Researcher: A phenylalanine on a helix, right beside an arginine, marks the site on our target, a transcriptional regulatory protein from Geomicrobium.

The target sequence is: MIRVLICEDDFRVANVHESLVGQFSSFKCVGKATNVQTMMDQINEQDIDLILLDLYLPDGLGVEQIMNVKAAAPNVDIIVITASDERDHVQQAIRYGVYDYIIKSHSFERLEQSLANYVSYFNLMNRSAPFDQEHIDQLLERSLKPESSDFSDLPKGIDGMTLQHVQQLLKAMAEGVTAEEMGENLGASRTTARRYLEYLIQLERAVAMPVYGVVGRPERKYFLK

The binder starts as this nanobody: QVQLVESGGGLVQAGGSLRLSCAASGSTFGYQVMGWYRQAPGKQRELVAAIVDDGIINYADSVKGRFTISRDNAKNTVYLQMNSLKPGDTAVYYCNLFLLYSGLTEDYWGQGTQVTVSS

Predicted structure:
């Protein structure tokens, strides 16, 4: 059971994060804090394994507090979830050893993936048995894992980054996309684009429908499910 | 395009009750928080109650125990049951829909409904 503290001054965002954490049986939200002082008080009052940290807090910039948190609770991990994409904030957080850094405007799948990967990381870190080199390699690669855990068994000829790009284009094109149009947007052949689109249908993440034009046969258009 | 339509405001004597409703129309993606805010003349808009679609709820301290927020996800409608009303509850009440992780963080607001509590 991973004990999570949510540090976020917007209660609506905190409630969404609490809801997402609650969808995982391995996590338990043990508190919410709206400022740095309350976060530090809770760290000292109870056992916390993971902090979901927003950098913009009313009583200070949270990136400067990462070292204070680690000094007070050396075994606490941090996932930064913030609107900030500023270079200095990202660089400092990474150098301070946060587990992950997530920009709030990103899709919730990115945060879901980070939480799922953290479960595996936490379990490996808390083994009672000695680490071998393979365990160490797994621990060190966690922050560099591709965003494709939902696509970990991808078929040959399907690139995870391209697949994600196709999904994003489908989301942006609410009126639907033909395979030819998708190919034009990807810089790929119609056949390549169709392969990605049909794979998304196989995953139940897209649907295809006939759309009737003025004349001729209906066109096969693809929509995000 | 999301539209919010509030109803249920009006004039009531202190100690009375009102029920507000807010129906949301339009397509939405991402995580949703719906809620009620109020604004009295000359004051800033303040939270009354908010609910996530899985039932996590926040209340302002001034309304705890008197107001109840609920949600019908099938109708995309949020309700505010207001009991034991006080003259200090007099305000325009606004419905809010907050979307997170939909590509952009978005707030949608209703037009507001007047609640007046007479002494």
């Amino acid at each position: 059971m991973i004990r999570v503290l949510i540090c976020e001054d917007d209660f609506r965002v905190a409630n969404v994060h609490e809801s997402l954490v609650g969808q995982f049986s391995s996590f338990k939200c043990v508190g919410k804090a709206t400022n740095v002082q309350t976060m530090m008080d809770q760290i000292n009052e109870q056992d916390i394994d993971l902090i979901l940290l927003d950098l913009y807090l009313p009583d200070g910039l949270g990136v400067e507090q990462i070292m204070n948190v680690k000094a007070a609770a050396p075994n606490v991990d941090i996932i930064v979830i913030t609107a900030s994409d500023e270079r200095d904030h990202v660089q400092q957080a990474i150098r301070y050893g946060v587990y992950d850094y997530i920009i709030k405007s990103h899709s919730f799948e990115r945060l879901e993936q980070s939480l799922a990967n953290y479960v595996s990381y936490f379990n490996l870190m808390n083994r009672s048995a000695p680490f071998d080199q393979e365990h160490i390699d797994q621990l060190l690669e966690r922050s560099l894992k591709p965003e494709s855990s939902d696509f970990s068994d991808l078929p040959k000829g399907i690139d995870g980054m391209t697949l994600q790009h196709v999904q994003q284009l489908l989301k942006a094109m609410a009126e639907g996309v033909t395979a030819e149009e998708m190919g034009e947007n990807l810089g790929a052949s119609r056949t390549t684009a169709r392969r990605y689109l049909e794979y998304l249908i196989q995953l139940e993440r897209a649907v295809a429908m006939p759309v009737y034009g003025v004349v001729g046969r209906p066109e096969r258009k693809y929509f995000l499910k | 395009q999301v539209q919010l339509v509030e109803s249920g405001g009006g004039l009531v004597q202190a100690g009375g009750s009102l029920r507000l409703s807010c129906a949301a129309s339009g397509s939405t993606f991402g995580y949703q928080v719906m809620g009620w805010y109020r604004q009295a003349p000359g004051k800033q808009r303040e939270l009354v109650a908010a609910i996530v679609d899985d039932g996590i709820i926040n209340y302002a301290d001034s309304v705890k125990g008197r107001f109840t927020i609920s949600r019908d996800n099938a109708k995309n409608t949020v309700y505010l049951q207001m009991n034991s009303l006080k003259p200090g509850d007099t305000a325009v009440y606004y419905c809010n829909l907050f979307l997170l992780y939909s590509g952009l963080t978005e707030d949608y607001w209703g037009q507001g409904t007047q609640v007046t509590v007479s002494s």

Numbering runs sequentially along each chain, with no antibody scheme. How do the two meet?

Modeller: Every structure and effect on binding here is computed, not measured. The target's Phe11 lies against the binder's framework Leu47 and CDR2 residues Ala50 and Asn58. CDR2 also covers the target's polar Asn15, Glu18 and Ser19. CDR1 and CDR3 meet a hydrophobic patch formed by target Val13, Val16 and Phe108, while target Arg12 rests against binder Val33 and Phe98 and forms a salt bridge with binder Asp107. This design is our initial reference.

Researcher: What happens with arginine in place of Ile56 and tryptophan in place of Asn58, in the binder's CDR2?

Modeller: The pair is expected to hurt binding greatly. In the reference, Ile56 lies across target Asn15, Glu18 and Ser19, while Asn58 touches Phe11 and hydrogen-bonds to Asn15. The variant has no reliable placement on the target. Crowding is plausible, but neither replacement can be singled out.

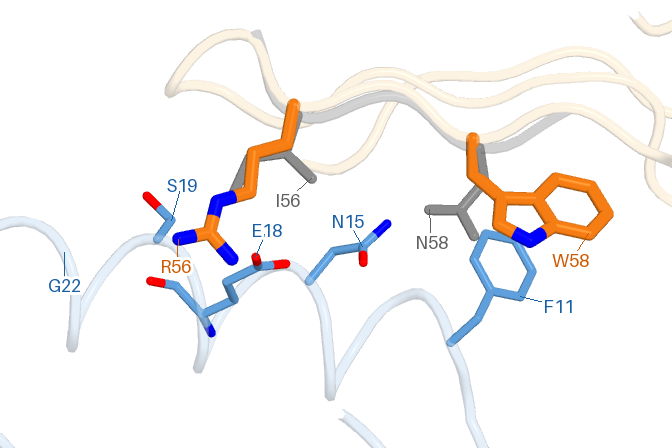
Arginine in place of Ile56 and tryptophan in place of Asn58, overlaid on the reference pose, with old side chains gray, new ones orange and target residues, including Phe11 and Asn15, blue. In every panel, a dashed line is a polar contact in that particular model; the text follows the consensus of the predictions, so the two can differ.

Researcher: And arginine in place of Val52, in the same loop?

Modeller: That is also expected to hurt badly. Valine sits against target Asn15, and with arginine no dependable complex emerges. A long, charged side chain probably cannot fit so close to the helix.

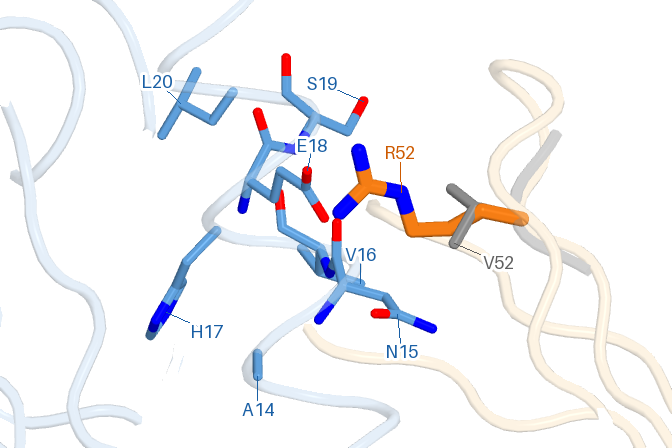
Arginine in place of Val52, overlaid on the reference pose near target Asn15, Glu18 and Ser19.

Researcher: What about phenylalanine in place of Tyr31 in CDR1, with methionine in place of Leu100 in CDR3?

Modeller: Predicted binding is essentially unchanged, so the reference stays. In a shifted pose, phenylalanine keeps target Val16 and Phe108 and adds Ser19 and Leu20, but lacks the hydroxyl that bonds to Gln23. Methionine retains leucine's contacts with target Val13 and Val16 and reaches Phe108. Extra packing may offset the lost hydrogen bond.

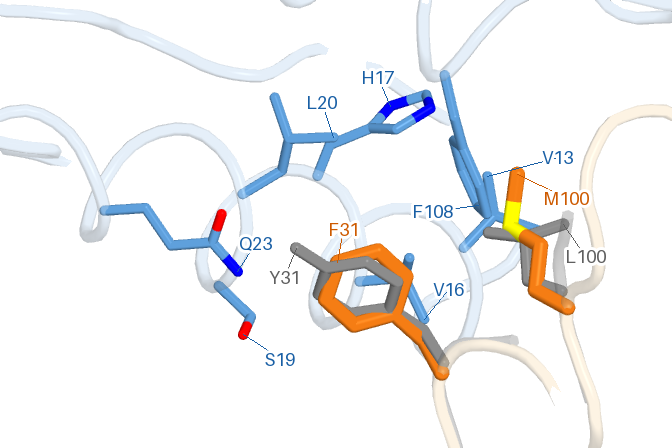
Phenylalanine in place of Tyr31 and methionine in place of Leu100, with target Val16, Gln23 and Phe108.

Researcher: Back in CDR2, how does leucine in place of Ala50 fare?

Modeller: It is expected to hurt. Alanine nestles against target Phe11, whereas leucine meets Val16 as the binder moves. Binder Tyr37 picks up Phe11, but Val33 leaves target Arg12, Ile56 leaves target Asn15, and Asp54 loses its hydrogen bond to target Ser19. The added bulk seems to push the interface out of register.

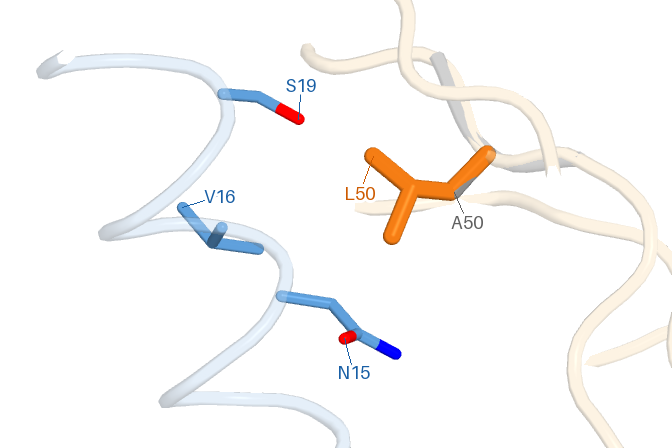
Leucine in place of Ala50, with target Asn15, Val16 and Ser19.

Researcher: And arginine in place of Ala50?

Modeller: This one is expected to hurt severely. Alanine's fit against target Phe11 gives way to no credible pose at all. Together with the leucine variant, that suggests this position must stay small to leave room for the ring.

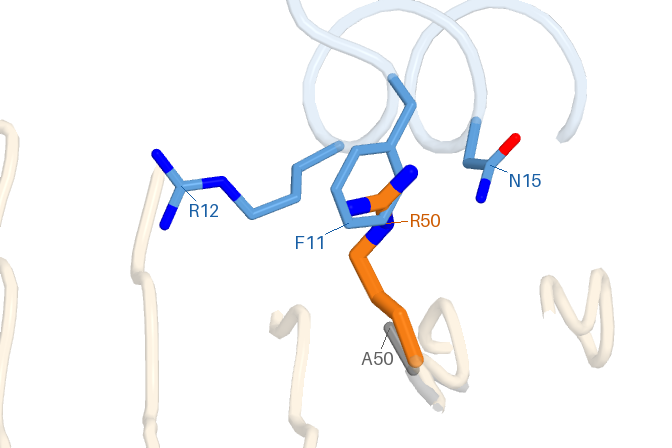
Arginine in place of Ala50, overlaid on the reference pose near target Phe11, Arg12 and Asn15.

Researcher: What does threonine in place of Asn58 do?

Modeller: It is expected to help, and this variant becomes the reference. Like asparagine, threonine touches target Phe11 and hydrogen-bonds to Asn15, so the contacts alone don't explain the gain. Perhaps its methyl group suits the ring while its hydroxyl serves the polar partner.

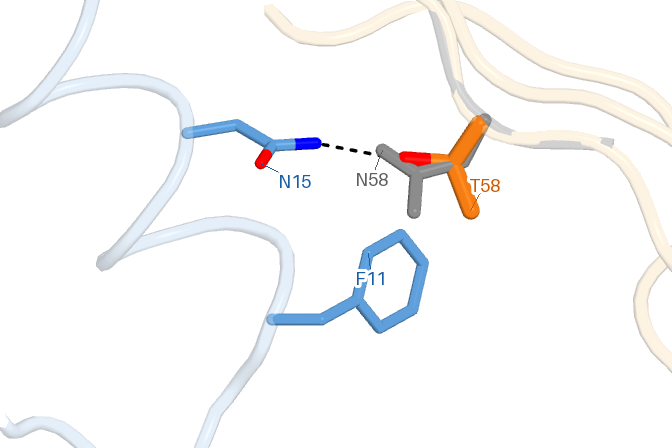
Threonine in place of Asn58, with target Phe11 and Asn15.

Researcher: Suppose CDR2 also takes threonine in place of Val52 and alanine in place of Asp53.

Modeller: Together they are expected to help, and both join Thr58 in the reference. The pose shifts, yet Thr52 rests on target Asn15 just as valine does, and position 53 has no lasting contact either way. Threonine offers valine's shape with a hydroxyl, which may suit the polar surroundings, but either replacement could be responsible.

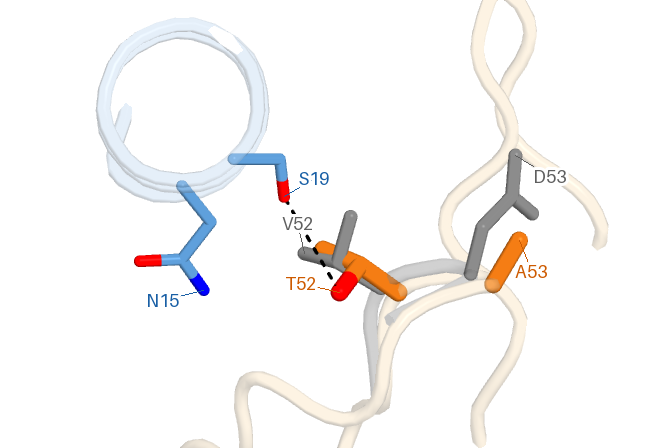
Threonine in place of Val52 and alanine in place of Asp53, with target Asn15 and Ser19.

Researcher: How about serine in place of Thr105, in CDR3?

Modeller: The expected effect is neutral, and threonine stays. Although the binder shifts, neither side chain keeps in touch with the target.

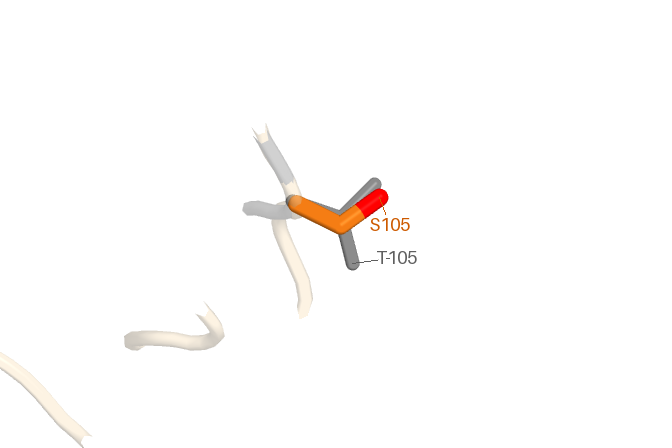
Serine in place of Thr105, with no target residue near enough to draw.

Researcher: What of histidine in place of Ile56, plus tryptophan in place of Asn96 and aspartate in place of Phe98 in CDR3?

Modeller: That combination is expected to hurt a great deal. In the reference, Ile56 covers the helix's polar stretch, Asn96 grazes target Arg12, and Phe98 presses on Arg12 and Val13. The variant cannot be placed with confidence. Lost packing or tryptophan's bulk could be the cause.

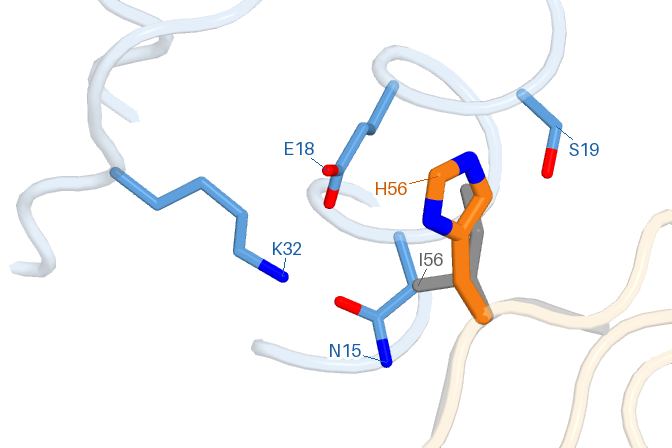
Histidine in place of Ile56, overlaid on the reference pose near target Asn15, Glu18, Ser19 and Lys32.

Researcher: And leucine in place of Val33 in CDR1, with alanine in place of Ser102 in CDR3?

Modeller: They are expected to hurt markedly. The pose moves, but position 33 still lies against target Arg12, and position 102 still brushes Lys104, Ser105 and His106, now with Phe108 too. These similar contacts don't explain so large a loss.

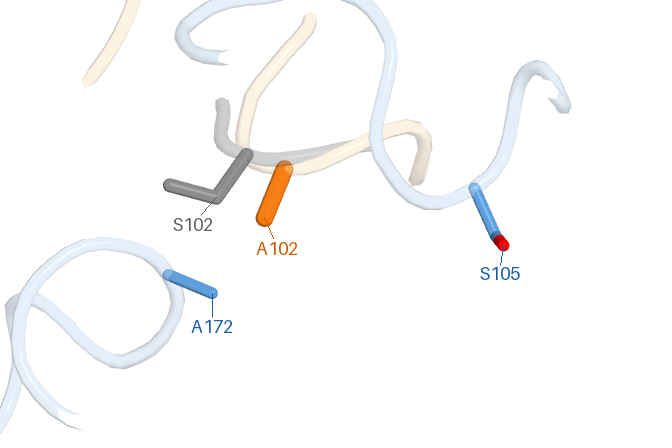
Alanine in place of Ser102, with target Ser105 and Ala172.

Researcher: Take asparagine in place of Ile56, aspartate in place of Ser102 and glutamine in place of Asp107. What follows?

Modeller: The set is expected to hurt heavily. The salt bridge from CDR3 position 107 to target Arg12 becomes a hydrogen bond. Asn56 bonds to target Glu18 and the Asn15 backbone, but in the shifted pose both it and binder Asp54 lose their packing against Ser19. Asp102 only skims the target, around Ser105 to Phe108 and near Pro210 and Arg220. New hydrogen bonds apparently fail to repay the lost charge pairing and packing.

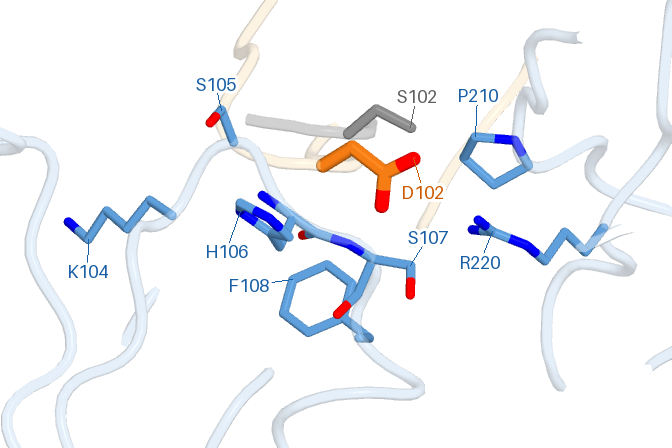
Aspartate in place of Ser102, with target Lys104 to Phe108, Pro210 and Arg220.

Researcher: What about asparagine in place of Tyr31, threonine in place of Ile56 and serine in place of Leu100?

Modeller: These are expected to hurt. Position 31 keeps target Phe108 but loses Val16 and Leu20. Where Leu100 sits against Val13, Val16 and Phe108, serine hardly reaches the valines. Thr56 keeps target Asn15 and bonds to Ser19, but leaves Glu18. Hydrogen bonds also rearrange as the binder moves: its Asp54 switches from target Ser19 to Gln23, its Tyr101 gains target His17, and its Gly103 loses target Lys104. Uncovering the hydrophobic patch is a likely cost, though no replacement is isolated.

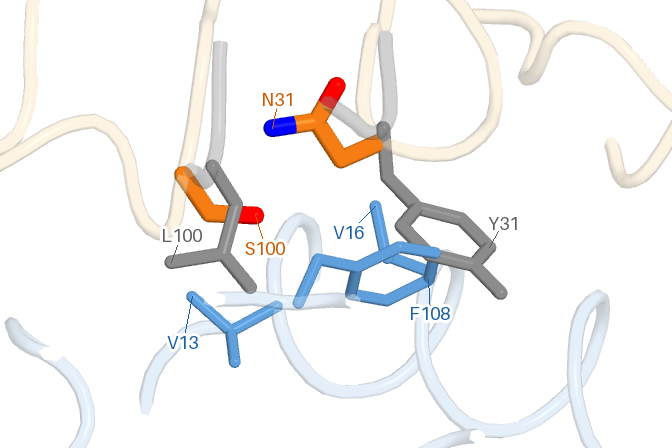
Asparagine in place of Tyr31 and serine in place of Leu100, with target Val13, Val16 and Phe108.

Researcher: Within CDR3, what comes of valine in place of Leu99 and glycine in place of Ser102?

Modeller: No real difference is expected, so the reference holds. Position 99 has no stable contact before or after. Gly102 trades serine's light touches for a backbone hydrogen bond with target His106, and in the shifted pose binder Tyr101 engages target Val16 and His17. However, binder Leu100 leaves target Phe108, and Gly103 loses its backbone bond to target Lys104. Gains and losses seem to cancel.

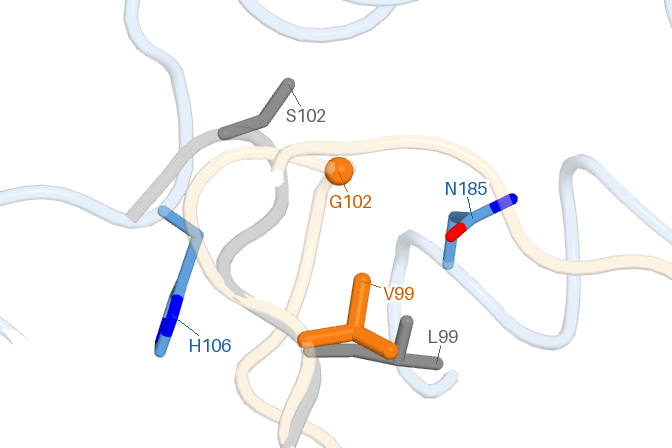
Glycine in place of Ser102 and valine in place of Leu99, with target His106 and Asn185.

Researcher: And asparagine in place of Ile56 with tryptophan in place of Leu100?

Modeller: This variant is expected to hurt sharply. It gives up isoleucine against the helix and leucine against the hydrophobic patch, and no trustworthy pose results. Tryptophan may be too large, but every variant replacing Ile56 also fares worse, always alongside other changes, so the cause stays open.

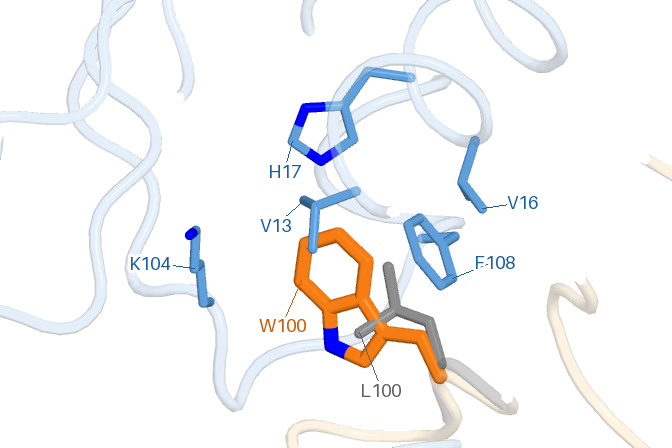
Tryptophan in place of Leu100, overlaid on the reference pose near target Val13, Val16 and Phe108.

Researcher: How does asparagine in place of both Thr52 and Ser102 do?

Modeller: It is expected to hurt. Asn52 exchanges threonine's packing on target Asn15 for hydrogen bonds to that residue's backbone and to Ser19. Asn102 brushes more of the target than serine does, still lightly, and the shift brings binder Phe29 against target Met209. Snug packing at 52 may matter more than added bonds, though Asn102 could share the blame.

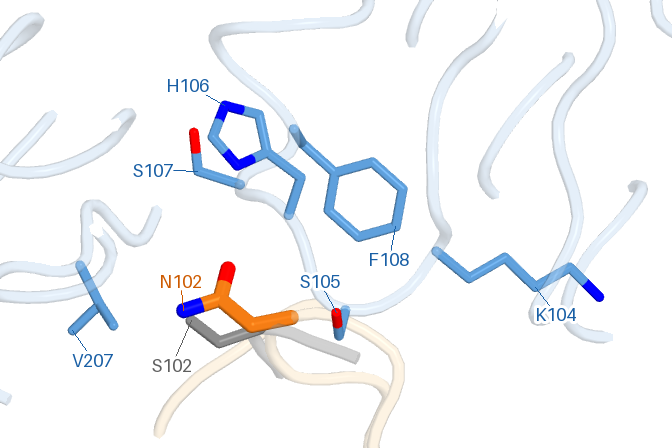
Asparagine in place of Ser102, with target Lys104 to Phe108 and Val207.

Researcher: What about valine in place of Leu99, asparagine in place of Tyr101 and glycine in place of Ser102?

Modeller: The trio is expected to help, and it passes into the reference. Position 99 still has no steady partner. Tyr101, which contacts the target in the starting design, has no stable hold in the outgoing reference, while Asn101 just grazes target Phe108. Gly102, like serine, lightly touches the target loop around His106, and binder Tyr31 regains its hydrogen bond to target Gln23. Since Val99 and Gly102 together are neutral, Asn101 makes the difference in this setting, perhaps by letting neighbouring loops settle.

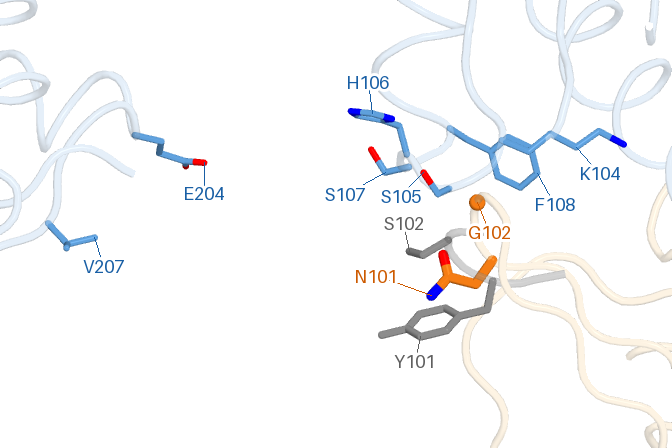
Glycine in place of Ser102 and asparagine in place of Tyr101, with target Lys104 to Phe108, Glu204 and Val207.

Researcher: And arginine in place of Glu106, also in CDR3?

Modeller: The charge reversal is expected to hurt, so glutamate stays. Neither residue has a steady contact with the target, yet binder Tyr31 loses its bond to target Gln23. The effect is presumably indirect.

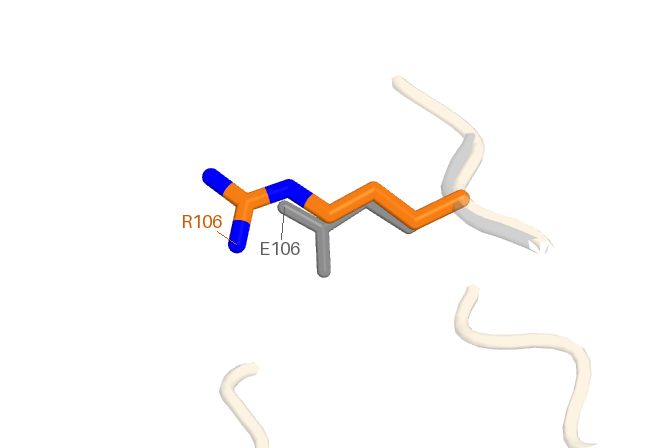
Arginine in place of Glu106, with no target residue near enough to draw.

Researcher: Which design comes out best overall?

Modeller: The one carrying Thr52, Ala53, Thr58, Val99, Asn101 and Gly102. It is predicted to bind far better than the start, with a confidently modelled interface.

Its sequence is: QVQLVESGGGLVQAGGSLRLSCAASGSTFGYQVMGWYRQAPGKQRELVAAITADGIITYADSVKGRFTISRDNAKNTVYLQMNSLKPGDTAVYYCNLFVLNGGLTEDYWGQGTQVTVSS

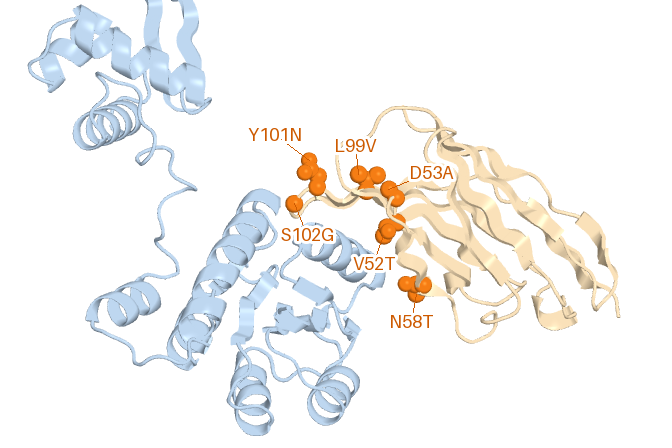
The whole final complex, with the target pale blue, the binder pale orange and side chains that differ from the start as orange spheres.

Researcher: So what does this target want from a binder?

Modeller: The predictions favor a compact seat for target Phe11, made of binder Leu47, a small Ala50 and Thr58, which also bonds to target Asn15. Along the helix's polar stretch, they favor branched Thr52 and Ile56 on the binder, with Asp54 bonding to target Ser19. Target Arg12 is best served by packing from binder Val33 and Phe98 and a negative charge at 107. The hydrophobic patch suits an aromatic residue at binder position 31 and a medium-sized nonpolar one at 100, followed by asparagine and glycine in the loop.

They disfavor bulk at binder position 50 and arginine at 52 or 106. Less certainly, because those replacements come in groups, they also argue against trading close packing or the salt bridge for extra hydrogen bonds.